Tuning a nanobody against a STAS domain

Picture a tryptophan, the largest of the side chains, set in a helix with a histidine and an arginine nearby. That is our landmark on today's target, a STAS domain-containing protein from Magnetospirillum. Every structure and every verdict on binding here comes from computation, and none from measurement.

Here is the target: MGQTLDYKFDGDSIHLSGDLVFDAHPQWRQMLRQMPAPRPNSRIRLDMTGLRQLDAAGLGLLLITHDTLKAQGASLTVTAPQGQVRRVLEVSGFAAMVEIES

And here is the starting nanobody: DVQLVESGGGLVQAGGSLRLSCAASGFTLSSSTSYWGRQAPGKGREWVSGILGDGSLTAYASSVKGRFTISRDNAKNTLYLQMNNLKPEDTALYYCVKIEPDPGSEGIPIDYDYYWGQGTQVTVSS

A model of the two together, with the target as the first chain:
């Protein structure tokens, strides 16, 4: 059931919608297991246009993903965070390690 | 065997401080991300603070930012949470979490395991 978080692969991007909160952890794990293996210097783009909520637990999921990609020579980019999601990313210090595009 | 053991909890008055420890054995904390979570009575689990494997970045939930500090002593393989200016709302079971990525031959994370401690209780009286 996609009640918390949904995702859709689209070429170089993953489109997120719903809430990236603690209860989204099973969907997040499933998304990560479906990702193709990254090449060194590759970029994984998370489109947050449809993401309505990000809480502290969801930030933990983003940090774990960032750490894992960094260890494999890849990078994470976040695009189009809106409203509350943008505010959380800005105040958490997440932008210091992950490129955020408008 | 992988083990995480939290300590340092207790009863403290509002405005007080506590330092939590999470001793790890069976793996190296600096190999990947670890974090502190908490669960208050009758509420869901809440992420509190995390630190990257190389220590280059720390992050905090907005409810604790400026009051809590995460740190790690690699020589002791121990994760810490310094909690200052404690509030009754901080009352919870605090636990540490380690995620051990297991990327297969196909690359980034096909699978991973969570390791969780049993937690240490923090009770903040008004």

Residues are numbered sequentially along each chain, without an antibody numbering scheme. Each trial makes one substitution in the binder and is compared with the parent, the best design so far.

Trial 1. We begin in CDR3 with I99L. The starting design has no reliable pose, so we cannot say what I99 touches. Bottom line on I99L: poorer predicted binding. Leucine only moves a branch along the side chain, and with the pose still uncertain, we have no contacts to explain the drop.

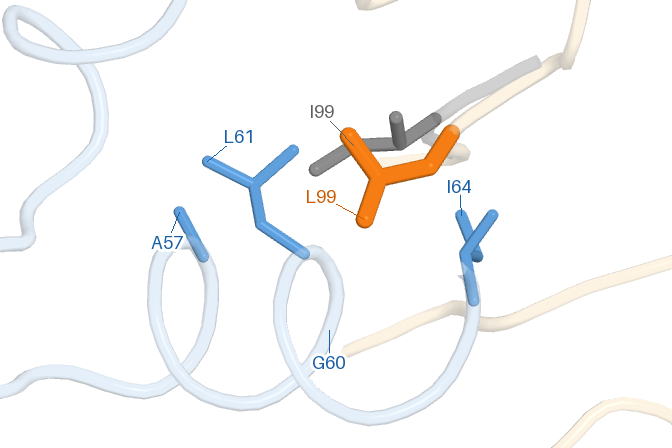
I99L near target A57, G60, L61 and I64, with the old binder laid onto the new pose, the old side chain gray, the new one orange and target residues blue. In every panel, a dashed line is a polar contact in that particular model; a bond that most other predictions lack is treated as absent in the text.

Trial 2. I99A cuts the same isoleucine, partners unknown, back to a methyl group. Note on I99A: predicted binding goes down. No dependable pose emerges, so any structural explanation would be a guess.

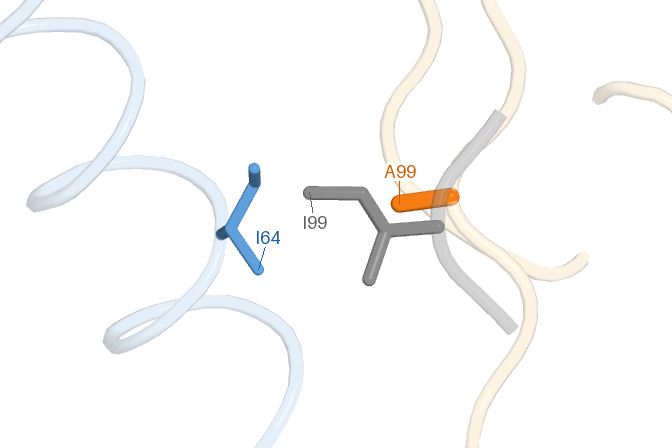
I99A beside target I64.

Trial 3. In CDR2, G53P replaces a glycine whose contacts we cannot yet assign. The way I see it, G53P is a loss for predicted binding. The pose remains unsettled. Proline restricts the backbone and removes its amide hydrogen, and either could matter in a turn.

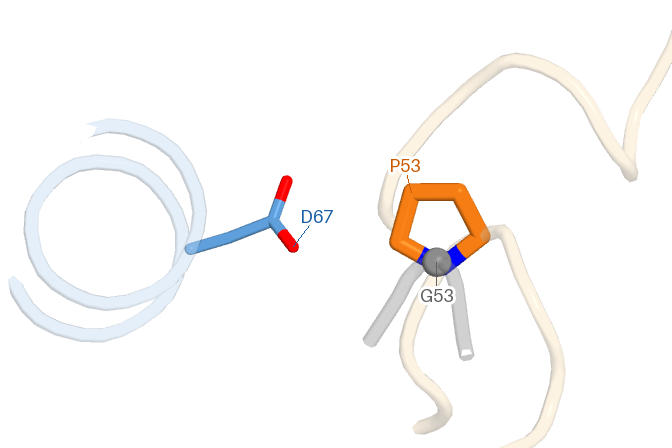
G53P beside target D67.

Trial 4. S31T adds a methyl group to a CDR1 serine, also without known partners. Bottom line on S31T: greatly improved predicted binding. We now have a pose to read, yet T31 makes no consistent contact with the target, so its contacts don't explain the gain. Perhaps the branched side chain helps shape the loop. This design becomes the parent.

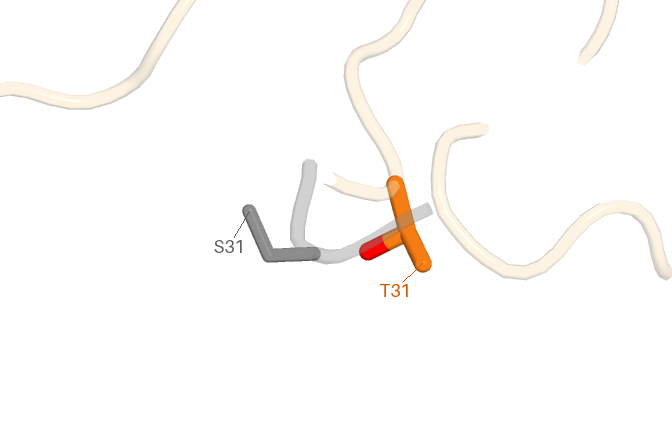
S31T, with no target residue close enough to be drawn.

Trial 5. L57Q changes a CDR2 leucine that rests against target M97. Note on L57Q: predicted binding goes up. Glutamine stays against M97, lies along target K70 and hydrogen-bonds to target H66. Elsewhere, binder W47 gains a hydrogen bond to the backbone of target S92, while binder D54 loses its salt bridge to K70. A side chain with a hydrocarbon stem and a polar tip seems to suit this partly polar patch. We carry Q57 forward.

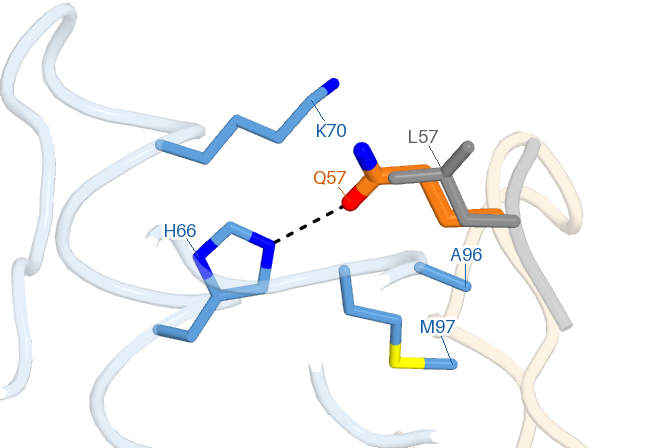
L57Q among target H66, K70, A96 and M97.

Trial 6. S34M lengthens a CDR1 serine that only grazes target L63. The way I see it, S34M is a large loss for predicted binding. Methionine also just brushes L63, so the contacts offer no explanation. The extra bulk may disturb the nanobody itself.

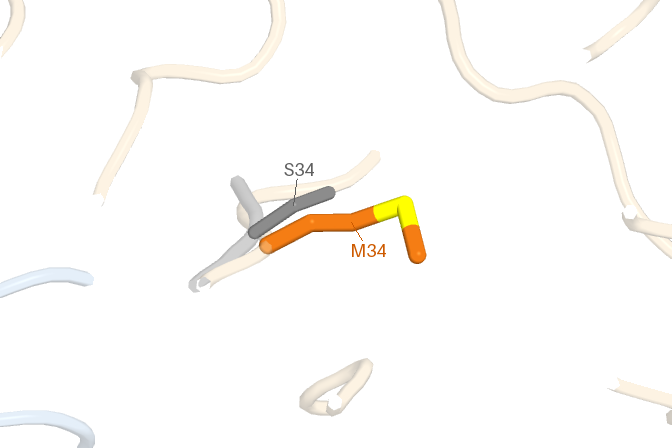
S34M, with no target residue near enough to appear.

Trial 7. Next door, Y35I replaces a tyrosine lying against target G60. Bottom line on Y35I: much poorer predicted binding. Isoleucine touches target L63 instead, and binder I108 picks up target L32 and L69. Glycine leaves a shallow spot on a helix, which a long, flat ring probably covers better than a short, branched side chain.

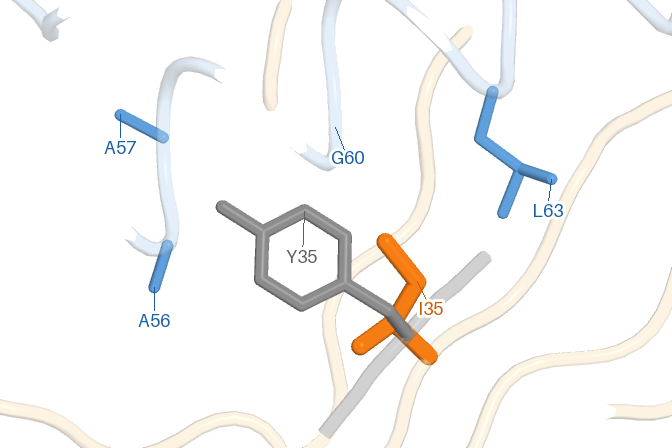
Y35I among target A56, A57, G60 and L63.

Trial 8. I99V shortens the CDR3 isoleucine, which we can now see sitting against target G60 and I64. Note on I99V: predicted binding goes down. Valine keeps I64 but no longer reaches G60. Leucine and alanine also fell short, though without reliable poses, so I suspect both the length and the branching of isoleucine matter.

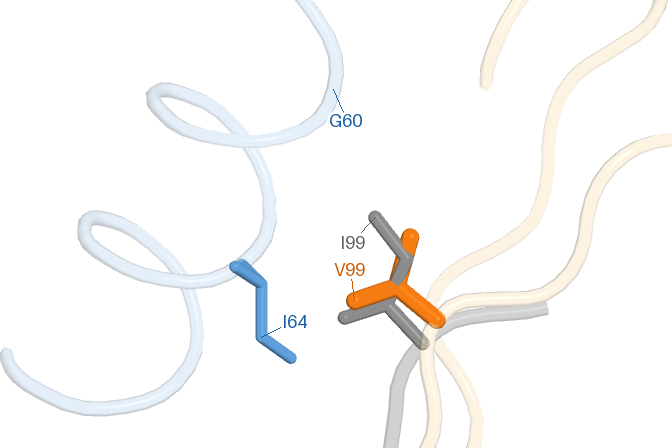
I99V beside target G60 and I64.

Trial 9. Further along CDR3, I108R replaces an isoleucine with no lasting contact with the target. The way I see it, I108R is a gain for predicted binding. Arginine hydrogen-bonds to the backbone of target M35 and lies against A37. Loops often leave backbone carbonyls exposed, and a long donor side chain plausibly takes advantage of that here. R108 joins T31 and Q57 in the parent.

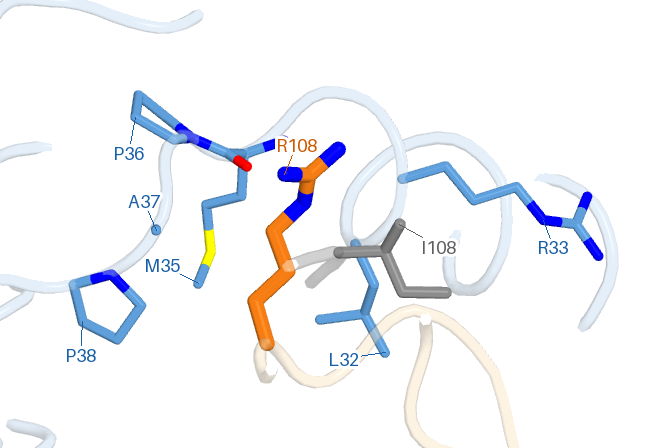
I108R near target L32, R33 and M35 through P38, with the old binder laid onto the new pose.

Trial 10. L52F enlarges a CDR2 leucine nestled among target L63, H66, D67, K70 and M97. Bottom line on L52F: far poorer predicted binding. Phenylalanine retains only L63 and M97. Binder S56 and Q57 lose their hydrogen bonds to K70 and H66, and binder W47 leaves target F94. The ring probably fits badly and unseats its neighbours.

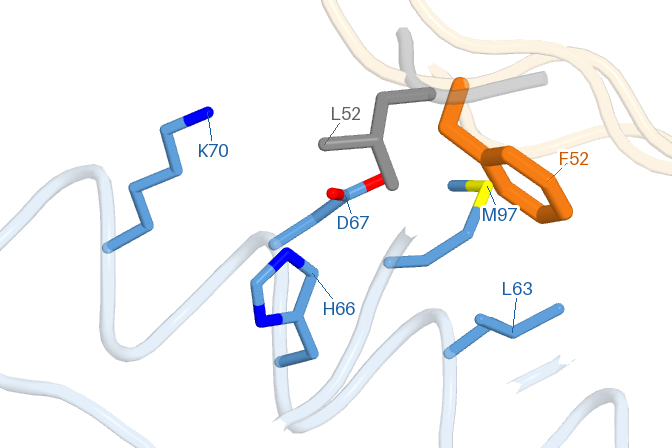
L52F among target L63, H66, D67, K70 and M97.

Trial 11. S56E puts an acid in place of a CDR2 serine that hydrogen-bonds to target K70. Note on S56E: predicted binding goes down. You might expect glutamate to pair with the lysine, but it finds no stable partner. Binder D54 forms that salt bridge instead, and binder W47 gains target L63. Apparently neither makes up for the serine's hydrogen bond.

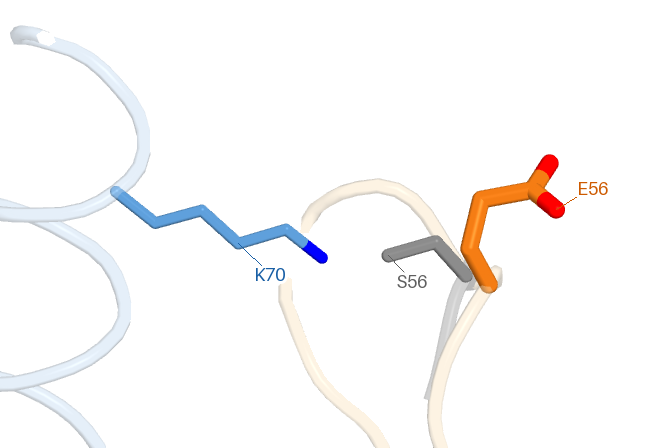
S56E beside target K70.

Trial 12. S56V swaps that same serine, K70's hydrogen-bond partner, for a small hydrophobe. The way I see it, S56V is a loss for predicted binding. Valine holds no contact. Binder D54 pairs with K70, and Q57 abandons H66 and M97 to hydrogen-bond there too. Binder W47 loses target F94, while Y114 gains target A57. Taken with glutamate, this suggests that a short hydroxyl side chain is what fits.

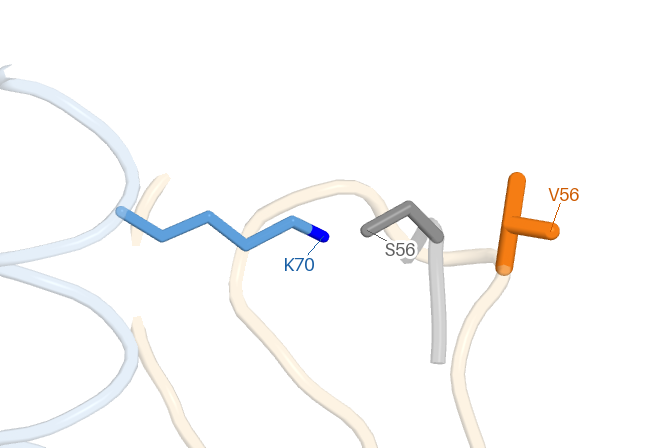
S56V beside target K70.

Trial 13. L52R brings a charge to the leucine that contacts target L63, H66, D67, K70 and M97. Bottom line on L52R: much poorer predicted binding. Arginine keeps M97 and forms a salt bridge with D67, but sits close to the positive K70. The hydrogen bonds from binder G53's backbone to D67 and from S56 to K70 disappear, as does W47's contact with F94. Repulsion may contribute, but neutral phenylalanine fared badly too, so shape is the likelier common cause.

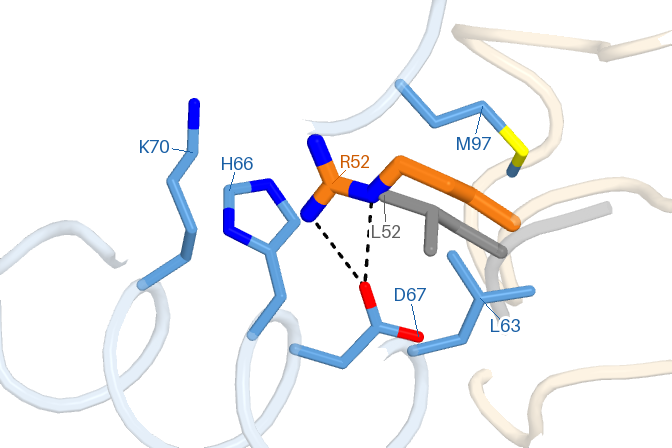
L52R among target L63, H66, D67, K70 and M97.

Trial 14. Y112G removes a CDR3 tyrosine that lies against our landmark, target W28, along with H25, R29, L32, L61 and I64. Its side chain hydrogen-bonds to H25, and its backbone to R29. Note on Y112G: predicted binding goes down. Only the backbone bond survives. Binder T33 gains I64 and binder D113 forms a salt bridge with R29, but the emptied pocket probably costs more.

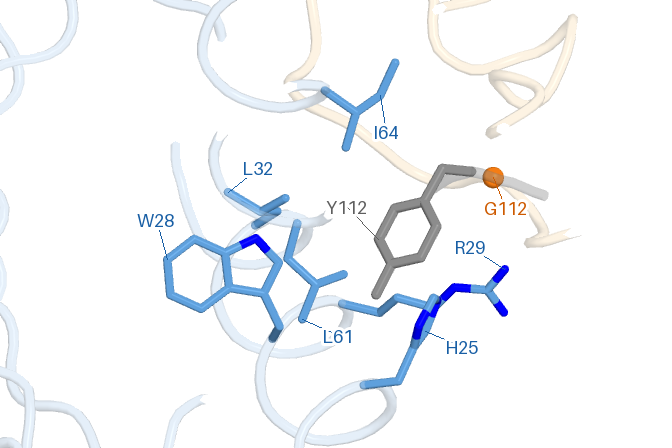
Y112G among target H25, W28, R29, L32, L61 and I64.

Trial 15. P109K replaces a CDR3 proline resting on target T68. The way I see it, P109K is a loss for predicted binding. Lysine hardly meets T68, and binder P101 leaves target I64, although binder A61 and Y114 gain hydrogen bonds to the backbones of target S92 and L61, respectively. Proline's rigidity may help hold this long loop in place.

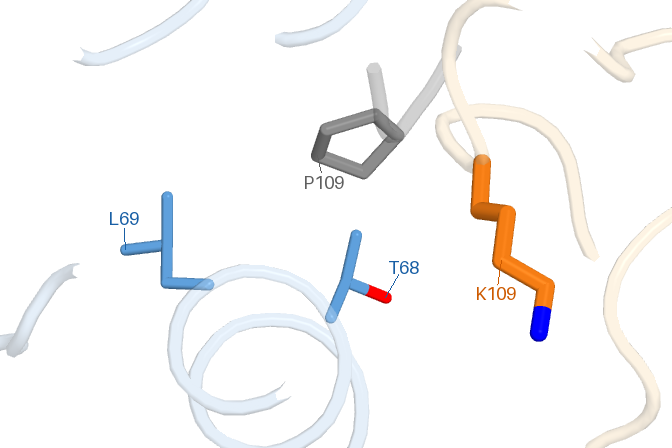
P109K beside target T68 and L69.

Trial 16. In CDR1, T33F replaces a threonine that touches target L63 and hydrogen-bonds to D67. Bottom line on T33F: far poorer predicted binding. The ring contacts L63 and M97 but cannot make the hydrogen bond. Binder W47 trades F94 for L63, binder L52 loses L63, and Y35 comes off G60. I read this as crowding at the centre of the interface.

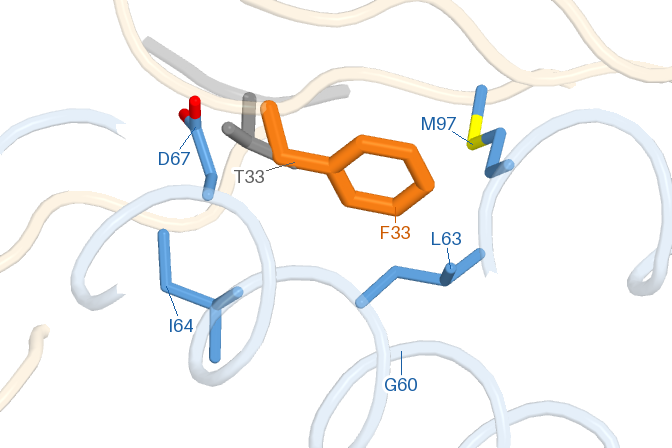
T33F among target G60, L63, I64, D67 and M97.

Trial 17. Y112T puts a smaller hydroxyl residue in place of the tyrosine that fills the pocket by target W28 and bonds to H25. Note on Y112T: predicted binding goes sharply down. Threonine keeps only I64 and the backbone bond to R29, while binder T33 gains I64 and P109 gains target L32. Like glycine, it seems too small for the pocket, though the contacts don't explain why its drop is steeper.

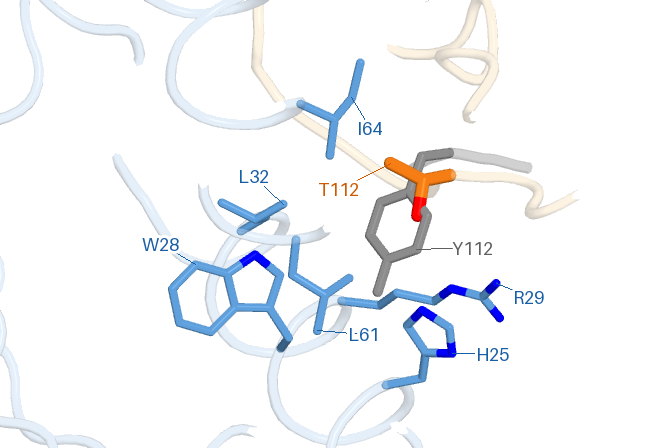
Y112T among target H25, W28, R29, L32, L61 and I64.

Trial 18. D111N neutralizes a CDR3 aspartate that forms salt bridges with target R29 and R33. The way I see it, D111N is roughly a non-event for predicted binding. Asparagine hydrogen-bonds to R29, and binder T33 gains target I64. These salt bridges may be exposed to water and worth little more than a neutral bond. The parent keeps D111.

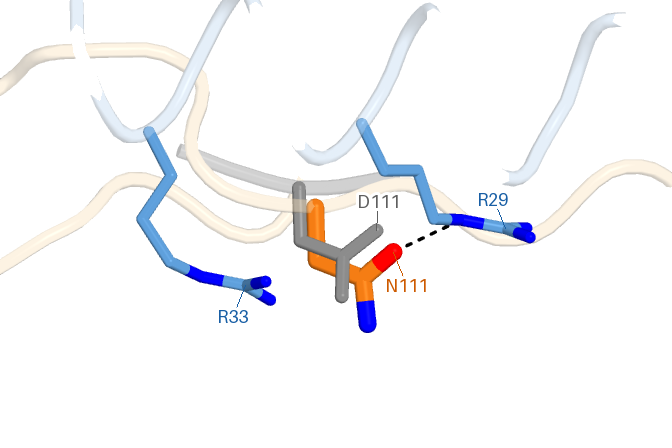
D111N beside target R29 and R33.

The best design overall is the one from trial 9, carrying S31T, L57Q and I108R. It has a confidently modelled interface and is predicted to bind far better than the start.

Its sequence is: DVQLVESGGGLVQAGGSLRLSCAASGFTLSTSTSYWGRQAPGKGREWVSGILGDGSQTAYASSVKGRFTISRDNAKNTLYLQMNNLKPEDTALYYCVKIEPDPGSEGRPIDYDYYWGQGTQVTVSS

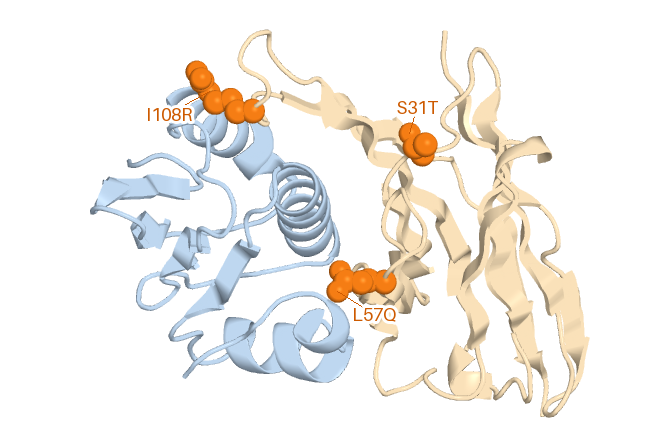
The whole final complex, with the target pale blue, the binder pale orange and the side chains that differ from the start as orange spheres.

So what does this target want? Along its helix from G60 to K70, the predictions favor closely matched shapes: a ring at binder position 35 and isoleucine at 99 over G60, leucine at 52, and a small hydroxyl residue at 33 for D67. At the polar edge they favor serine at 56 for K70 and glutamine at 57 for H66. Framework W47 lies against target L59, S92 and F94, though no trial tests it.

In CDR3, they favor tyrosine at 112 filling the pocket by target W28, proline at 109 on T68, and a long hydrogen-bond donor at 108 for the M35 backbone. The charge at 111 looks optional. Back in CDR1, threonine is preferred at 31, for reasons its contacts don't reveal.

They disfavor extra bulk at binder positions 33, 34 and 52, smaller side chains at 35, 99 and 112, and probably proline at 53. They also warn against giving up a good fit for a charge pair, since new salt bridges repeatedly appear in designs predicted to bind less well.